The target is phenylacetic acid degradation protein PaaD from Agromyces: MTDAATEPAINREMMQRDRAAAWLGLVVERDDPGHAVVSMVVREEMTNGFGITHGGIVFALADTAFAISCNEDERVTVAAGADIAFLKSTVPGQTLTATAVRRTRSGRTGLYDVSVVDEHGEAVAEFRGRSISTNRTF

The starting binder is a nanobody, numbered sequentially along its chain rather than by an antibody scheme: QVQLQESGGGLVQAGGSLRLSCAASGSILSDSRTGWYRQAPGKEREFVAAILIKGTPKYADSVKGRFTISRDNAKNTVYLQMNSLKPEDTAVYYCAVFEFGPPVEKYWGQGTQVTVSS

This is the structural model for those sequences.
Amino acid sequence: MTDAATEPAINREMMQRDRAAAWLGLVVERDDPGHAVVSMVVREEMTNGFGITHGGIVFALADTAFAISCNEDERVTVAAGADIAFLKSTVPGQTLTATAVRRTRSGRTGLYDVSVVDEHGEAVAEFRGRSISTNRTF
Amino acid sequence: QVQLQESGGGLVQAGGSLRLSCAASGSILSDSRTGWYRQAPGKEREFVAAILIKGTPKYADSVKGRFTISRDNAKNTVYLQMNSLKPEDTAVYYCAVFEFGPPVEKYWGQGTQVTVSS
């Protein structure tokens, strides 16, 4: 029988066309149902007027990890809302890693937490996303 | 219980080479990000190199082109090949393992001294 090569995750189709993720330079390190790990290197053009990583960029990283983790099956699942707390500023050259995990899933709704850490494992942001599964399939 | 055993440090002349090893137990390195960090006297611990979960290496600018990180999944071991060593590379080098599951966990080795003499 063939090797144990990983079957393509449902999320791969959605990521292939994600031009925002491509622009951010996101690297998907883990892509399992209810569990995603995504990393990004902060670039100079990602800074705000204070020279630190723009909060919207940190949000986009966390949101992408959330989106990957919550698309667990054939149903297209989208964000219904999100909250973020920014805990530590970061600067160009740092690597940020977002870890998204399912907290609960009931019917068409889900709740997912995303922890963002820097290259030393120090907390950068905490994100909570609410998802809703649509009637569309991939 | 994750345990990290570093080896391969020592004294070397500038321009020389060393290979550091970090053998892990209690964590599967192919499911983790593993990296090397260093701390020189009077300085904060700094990133040197990491190998991402899927095997992609990353390096600090100060070591690009001189250092190479690799992972042997069968031996559950990560290596740092350090070439063209400079006195400013003198530091204690720490192996680190990051498990990005629920929860995010980080583990550190005890460190190995690298001393580069001019």

The site lies across the target's beta strands, where V37, T97, T99 and V101 offer a surface to pack against. Acidic E29 and the loop from E119 to G121 flank it. All structures and binding outcomes here are computational estimates, and none has been measured.

Problem: The first candidate carries P102Y, in CDR3. How does it compare with the start?

Solution: It ranks better and becomes the running best. Proline packs only against the target's V101. Tyrosine keeps that contact, extends across D113 and S115, and hydrogen bonds to E126. A broad ring with a polar tip seems well matched to this partly greasy, partly acidic patch.

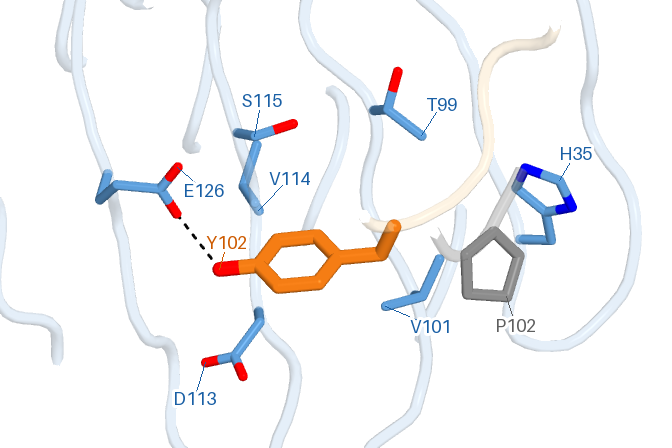
P102Y beside the target's V101, D113, S115 and E126, with the old side chain gray, the new one orange and target residues blue. Each close-up shows one of several predicted models, with close polar atoms joined by dashes; the description keeps to bonds found in a majority of the models.

Problem: What happens with Y102F, which keeps the ring and removes its hydroxyl?

Solution: The predicted loss is large, so Y102 stays. Phenylalanine still lies against the target's V101, D113 and S115, but it cannot hydrogen bond to E126. That suggests much of tyrosine's value lies in its hydroxyl.

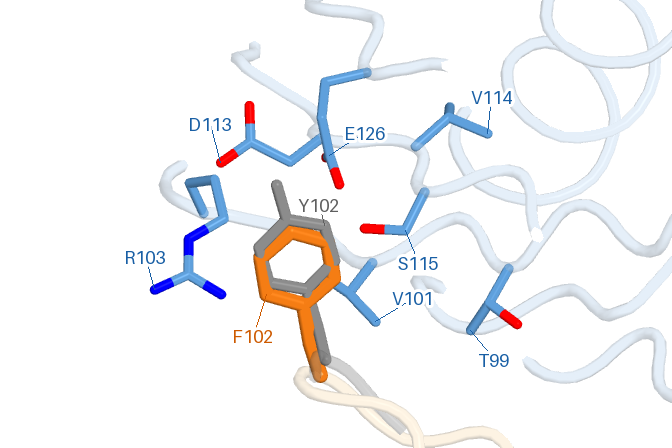
Y102F near the target's V101, D113, S115 and E126.

Problem: How does K54Y+F98N+G101D fare, changing CDR2 and CDR3 together?

Solution: It ranks far worse and is set aside. In the running best, the binder's K54 rests on the target's E29, F98 rests on H120, and G101 grazes H35 and T99. The candidate has no reliable docked structure. Losing an aromatic contact or adding an acid to an already acidic site could hurt, but the mutations cannot be judged separately.

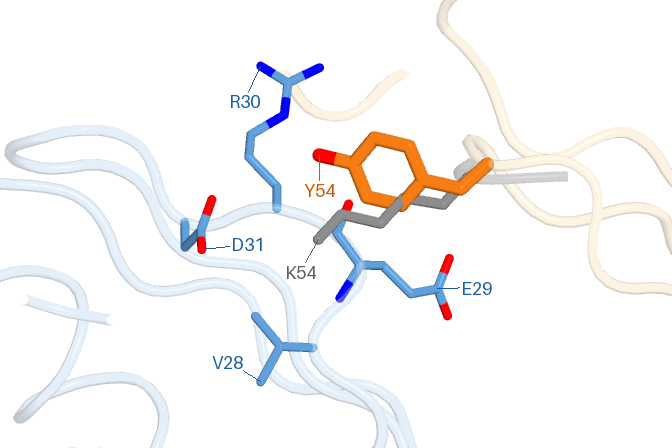
K54Y, laid onto the earlier design's pose, near the target's V28, E29 and R30.

Problem: Where does L52N+I53S+Y102H land, with new polar residues in CDR2 and CDR3?

Solution: This one ranks worse and is dropped. N52 still packs on the target's E29, but S53 hardly reaches it and lacks the backbone hydrogen bond that I53 makes. H102 bonds to S115 in place of E126. Either change could contribute, although the missing E126 bond echoes Y102F.

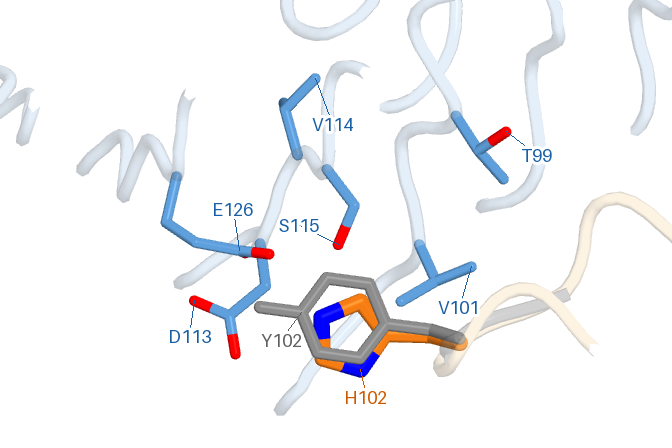
Y102H among the target's V101, D113, S115 and E126.

Problem: What does F98V do at the base of CDR3?

Solution: It brings a large predicted loss, and F98 is retained. The phenyl ring packs on the target's H120, whereas the short valine only brushes G121. The binder's R33 also loses its salt bridge to E29. New hydrogen bonds form to the target's E119 and H120, but they apparently do not compensate.

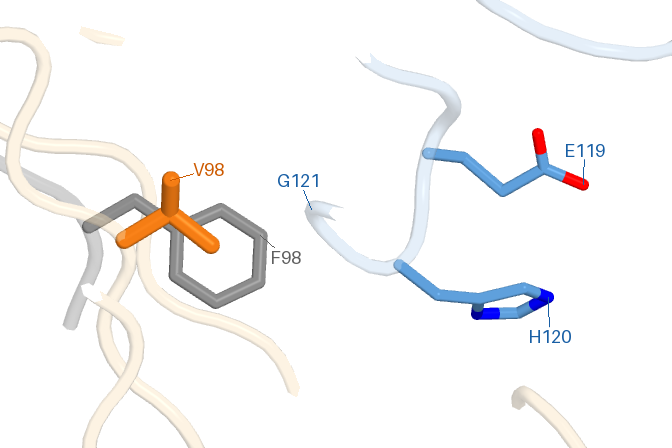
F98V beside the target's E119, H120 and G121.

Problem: And the same substitution two residues along, F100V?

Solution: The candidate ranks far worse and is discarded. F100 spreads over the target's V37, T97 and T99 while its backbone hydrogen bonds to H35. With valine, the model cannot place the binder with confidence. A large ring probably anchors CDR3 on these strands, and valine is too small to cover them.

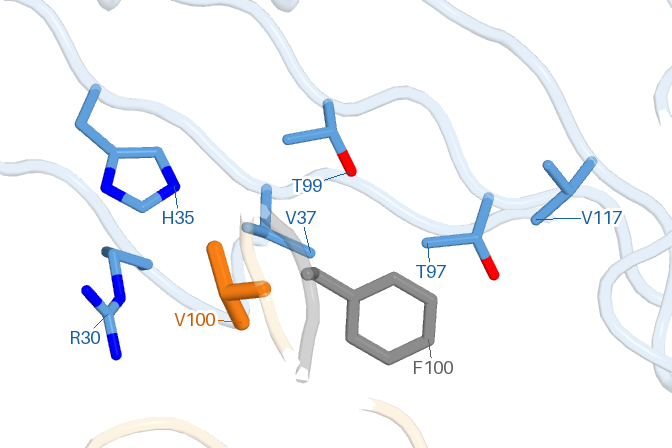
F100V, laid onto the earlier design's pose, over the target's H35, V37, T97 and T99.

Problem: How does Y102F behave when paired with a CDR2 mutation, as L52I+Y102F?

Solution: Again the predicted loss is large, and the running best is unchanged. I52 packs on the target's E29 as leucine does. F102 adds contact with V114 but lacks the E126 bond, and the binder's R33 leaves E29 and T97 for E119. Y102F does similar damage alone, so this says little about L52I.

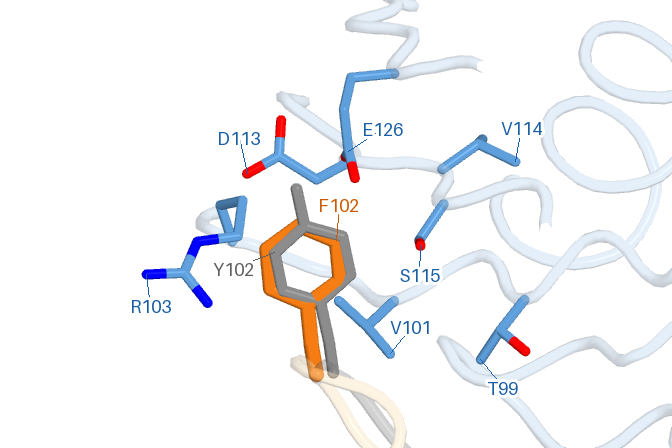
Y102F against the target's V101, D113, V114, S115 and E126.

Problem: What comes of L52A+G101T, which shrinks a CDR2 residue and enlarges one in CDR3?

Solution: The pair gives a predicted gain, and both mutations carry forward. The contacts offer no clear explanation. A52 has little contact with the target's E29, T101 only skims T99, and the binder's I53 loses its backbone bond to E29. Meanwhile, framework F47 gains packing on the target's E119, and K54 is no longer near the like-charged R12 of the target. Alanine may give CDR2 room, or threonine may steady CDR3.

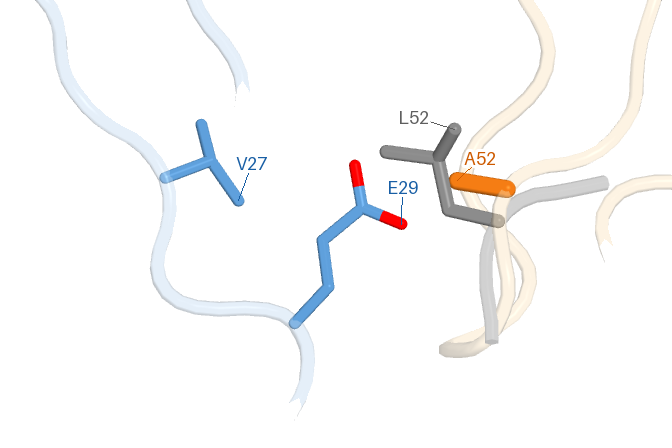
L52A next to the target's V27 and E29.

Problem: With those in place, how does K54R+F100Y+K106V compare?

Solution: It ranks better and takes over as the running best. R54 keeps packing on the target's E29, and a backbone hydrogen bond to E29 replaces lysine's bond to V28. Y100 preserves the hold on H35, V37 and T97 and regains contact with T99. V106 gives up lysine's salt bridge to E122 and hydrogen bond to G121, while the binder's R33 and F98 both gain packing on E119. No single mutation can take the credit, but the salt bridge appears dispensable in this combination.

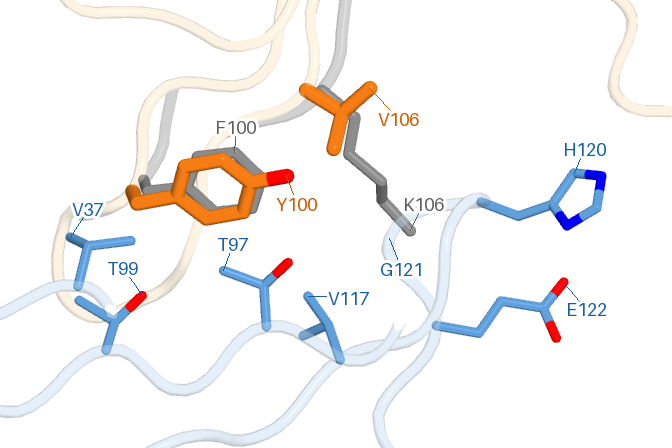
F100Y and K106V, with the target's V37, T97, T99, G121 and E122.

Problem: What is the effect of A52K, which adds a positive charge to CDR2?

Solution: A large predicted loss leaves A52 in place. Alanine sits at the edge of the target's E29, so a salt bridge might seem possible, yet the lysine candidate yields no dependable pose. Leucine is accommodated here in earlier designs, so the trouble may be lysine's length or a charge with nowhere suitable to sit.

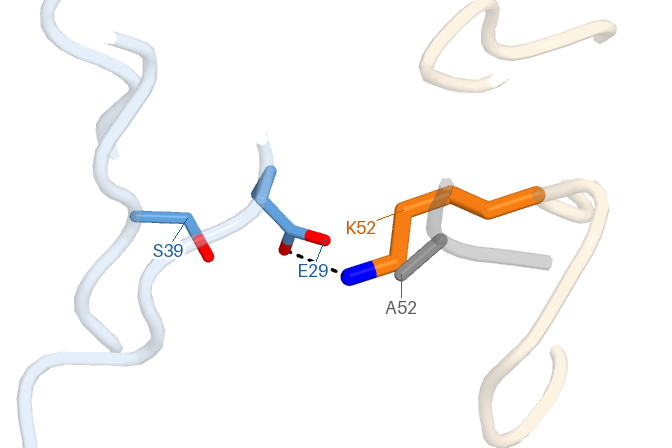
A52K near the target's E29 and S39.

Problem: Does the conservative mutation K58R, at the end of CDR2, change the ranking?

Solution: The ranking is about level, and K58 remains. Arginine reproduces lysine's contacts, packing on the target's V41 and hydrogen bonding to T95 and the backbone of G93. Either long, basic side chain seems able to do this job.

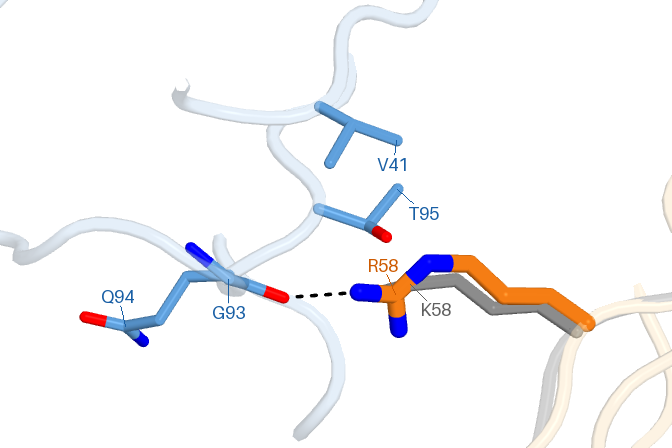
K58R alongside the target's V41, G93 and T95.

Problem: What about a shorter, neutral residue there, K58N?

Solution: This is also roughly a tie, so the running best keeps its lysine. Asparagine holds the hydrogen bond to the target's T95 but loses V41 and G93. Those lost contacts, and the positive charge, appear to add little.

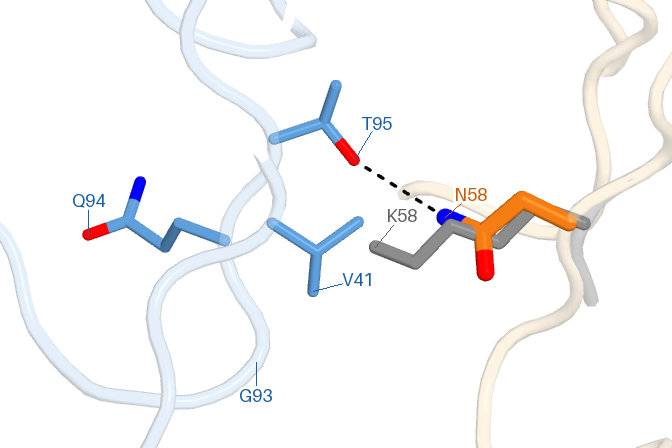
K58N alongside the target's V41, G93 and T95.

Problem: How does A52H+F98R+Y102R rank, with a histidine in CDR2 and arginines in CDR3?

Solution: It ranks far worse and goes no further. No trustworthy complex emerges. The mutations enlarge the residue beside the target's E29, remove the ring on E119 to G121, and remove the tyrosine that bonds to E126. Each position has already proved sensitive, and opposite charge alone does not seem to replace a good fit.

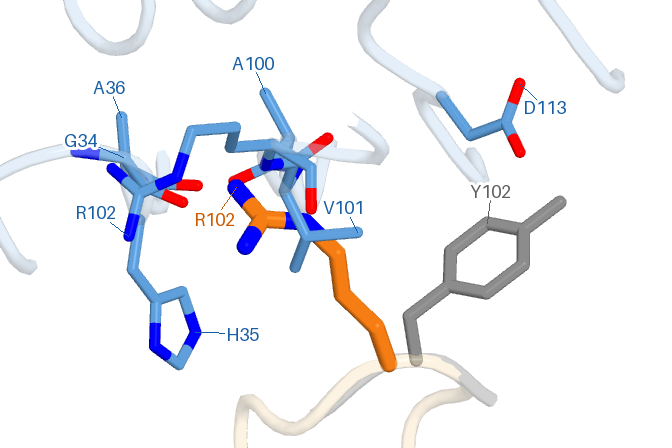
Y102R, laid onto the earlier design's pose, near the target's H35, V101 and D113.

Problem: What follows from T56R+F98I, in CDR2 and CDR3?

Solution: The result is a predicted loss, and neither mutation is kept. Position 56 makes no consistent target contact as threonine or arginine. I98 still packs on the target's H120 and G121 but loses E119, as do the binder's Y37 and F47, which turn toward H120. F98I is the likelier cause, though it is not tested alone.

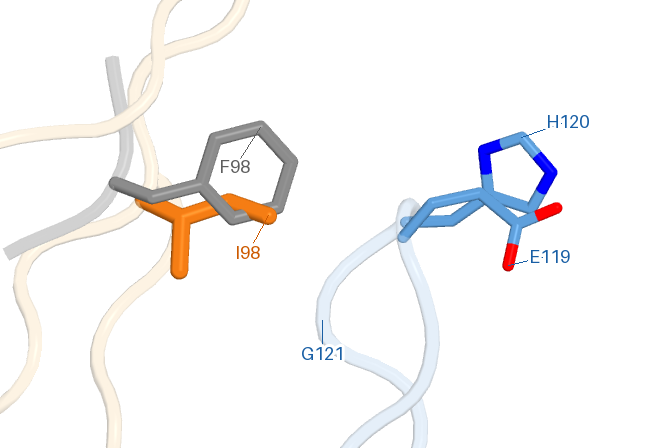
F98I beside the target's E119, H120 and G121.

Problem: How does R33K+I53K+F98L do, with a mutation in each CDR?

Solution: It ranks far worse and is not adopted. The binder shifts on the target. K33 keeps arginine's hydrogen bond to the E119 backbone but not its packing, position 53 moves from the target's E29 to E7, and L98 retains only G121. The binder's Y37 and F47 lose contacts with that loop too. The weakened hold fits the other F98 replacements, although any of these mutations could contribute.

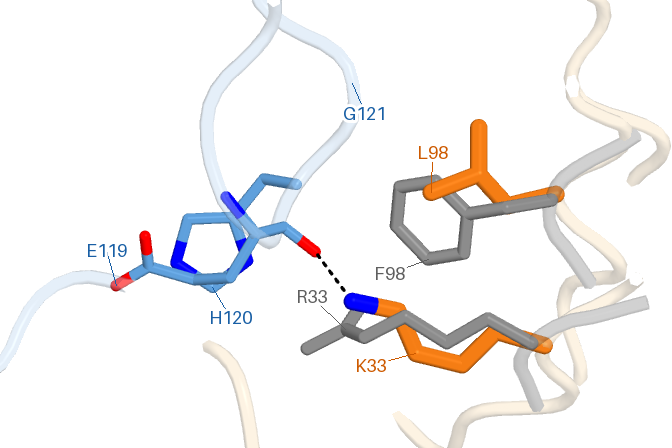
F98L and R33K by the target's E119, H120 and G121.

Problem: What happens when Y100R puts a charged side chain in the middle of CDR3?

Solution: The predicted loss is large, and Y100 stays. Tyrosine covers the target's V37, T97 and T99, while the arginine candidate cannot be docked convincingly. Arginine is big but flexible and charged, probably a poor match for this uncharged surface. Together with F100V, this points to a need for an aromatic ring.

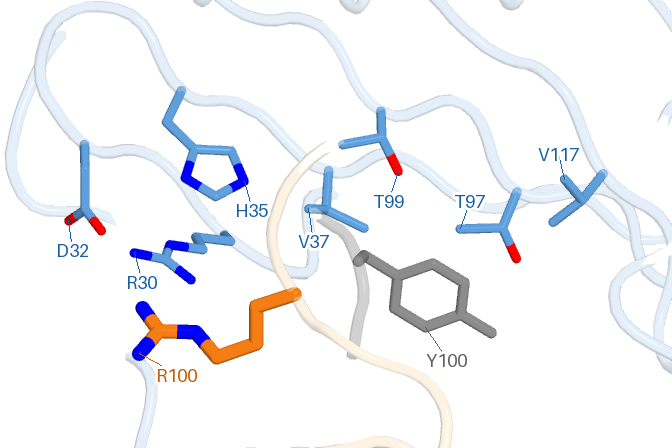
Y100R, laid onto the earlier design's pose, over the target's H35, V37, T97 and T99.

The overall best carries L52A+K54R+F100Y+G101T+P102Y+K106V. It ranks far better than the start, and its interface is predicted with confidence.

Its sequence is: QVQLQESGGGLVQAGGSLRLSCAASGSILSDSRTGWYRQAPGKEREFVAAIAIRGTPKYADSVKGRFTISRDNAKNTVYLQMNSLKPEDTAVYYCAVFEYTYPVEVYWGQGTQVTVSS

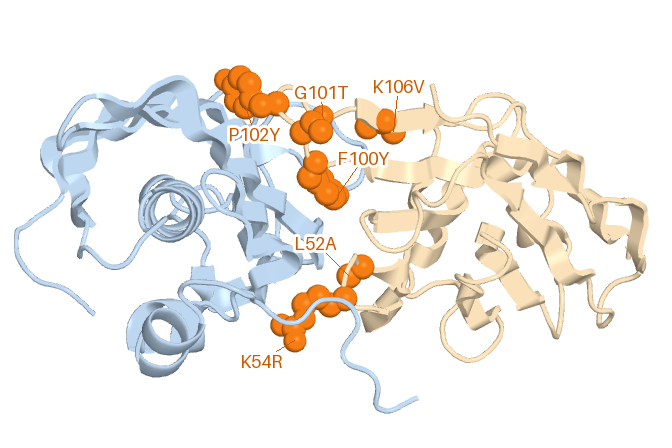
The whole final complex, with the target pale blue, the binder pale orange and the side chains that differ from the start as orange spheres.

Against this target, the predictions favor an interface carried by aromatic residues in CDR3. Binder position 98 does best as phenylalanine, lying on the target's E119 to G121 loop with support from the binder's R33, Y37 and F47. Position 100 wants phenylalanine or tyrosine over the target's V37, T97 and T99. Position 102 wants tyrosine, whose ring covers V101 and D113 to S115 while its hydroxyl reaches E126.

In CDR2, the favored arrangement has I53 and R54 against the target's E29 and a small residue at 52, though A52 and R54 are supported only in combination with other mutations. Position 58 accepts lysine, arginine or asparagine, all of which hydrogen bond to the target's T95. The predictions argue against shrinking the rings at 98 and 100, removing the hydroxyl at 102, or placing a long positive side chain at 52 or 100, however acidic the surrounding site looks.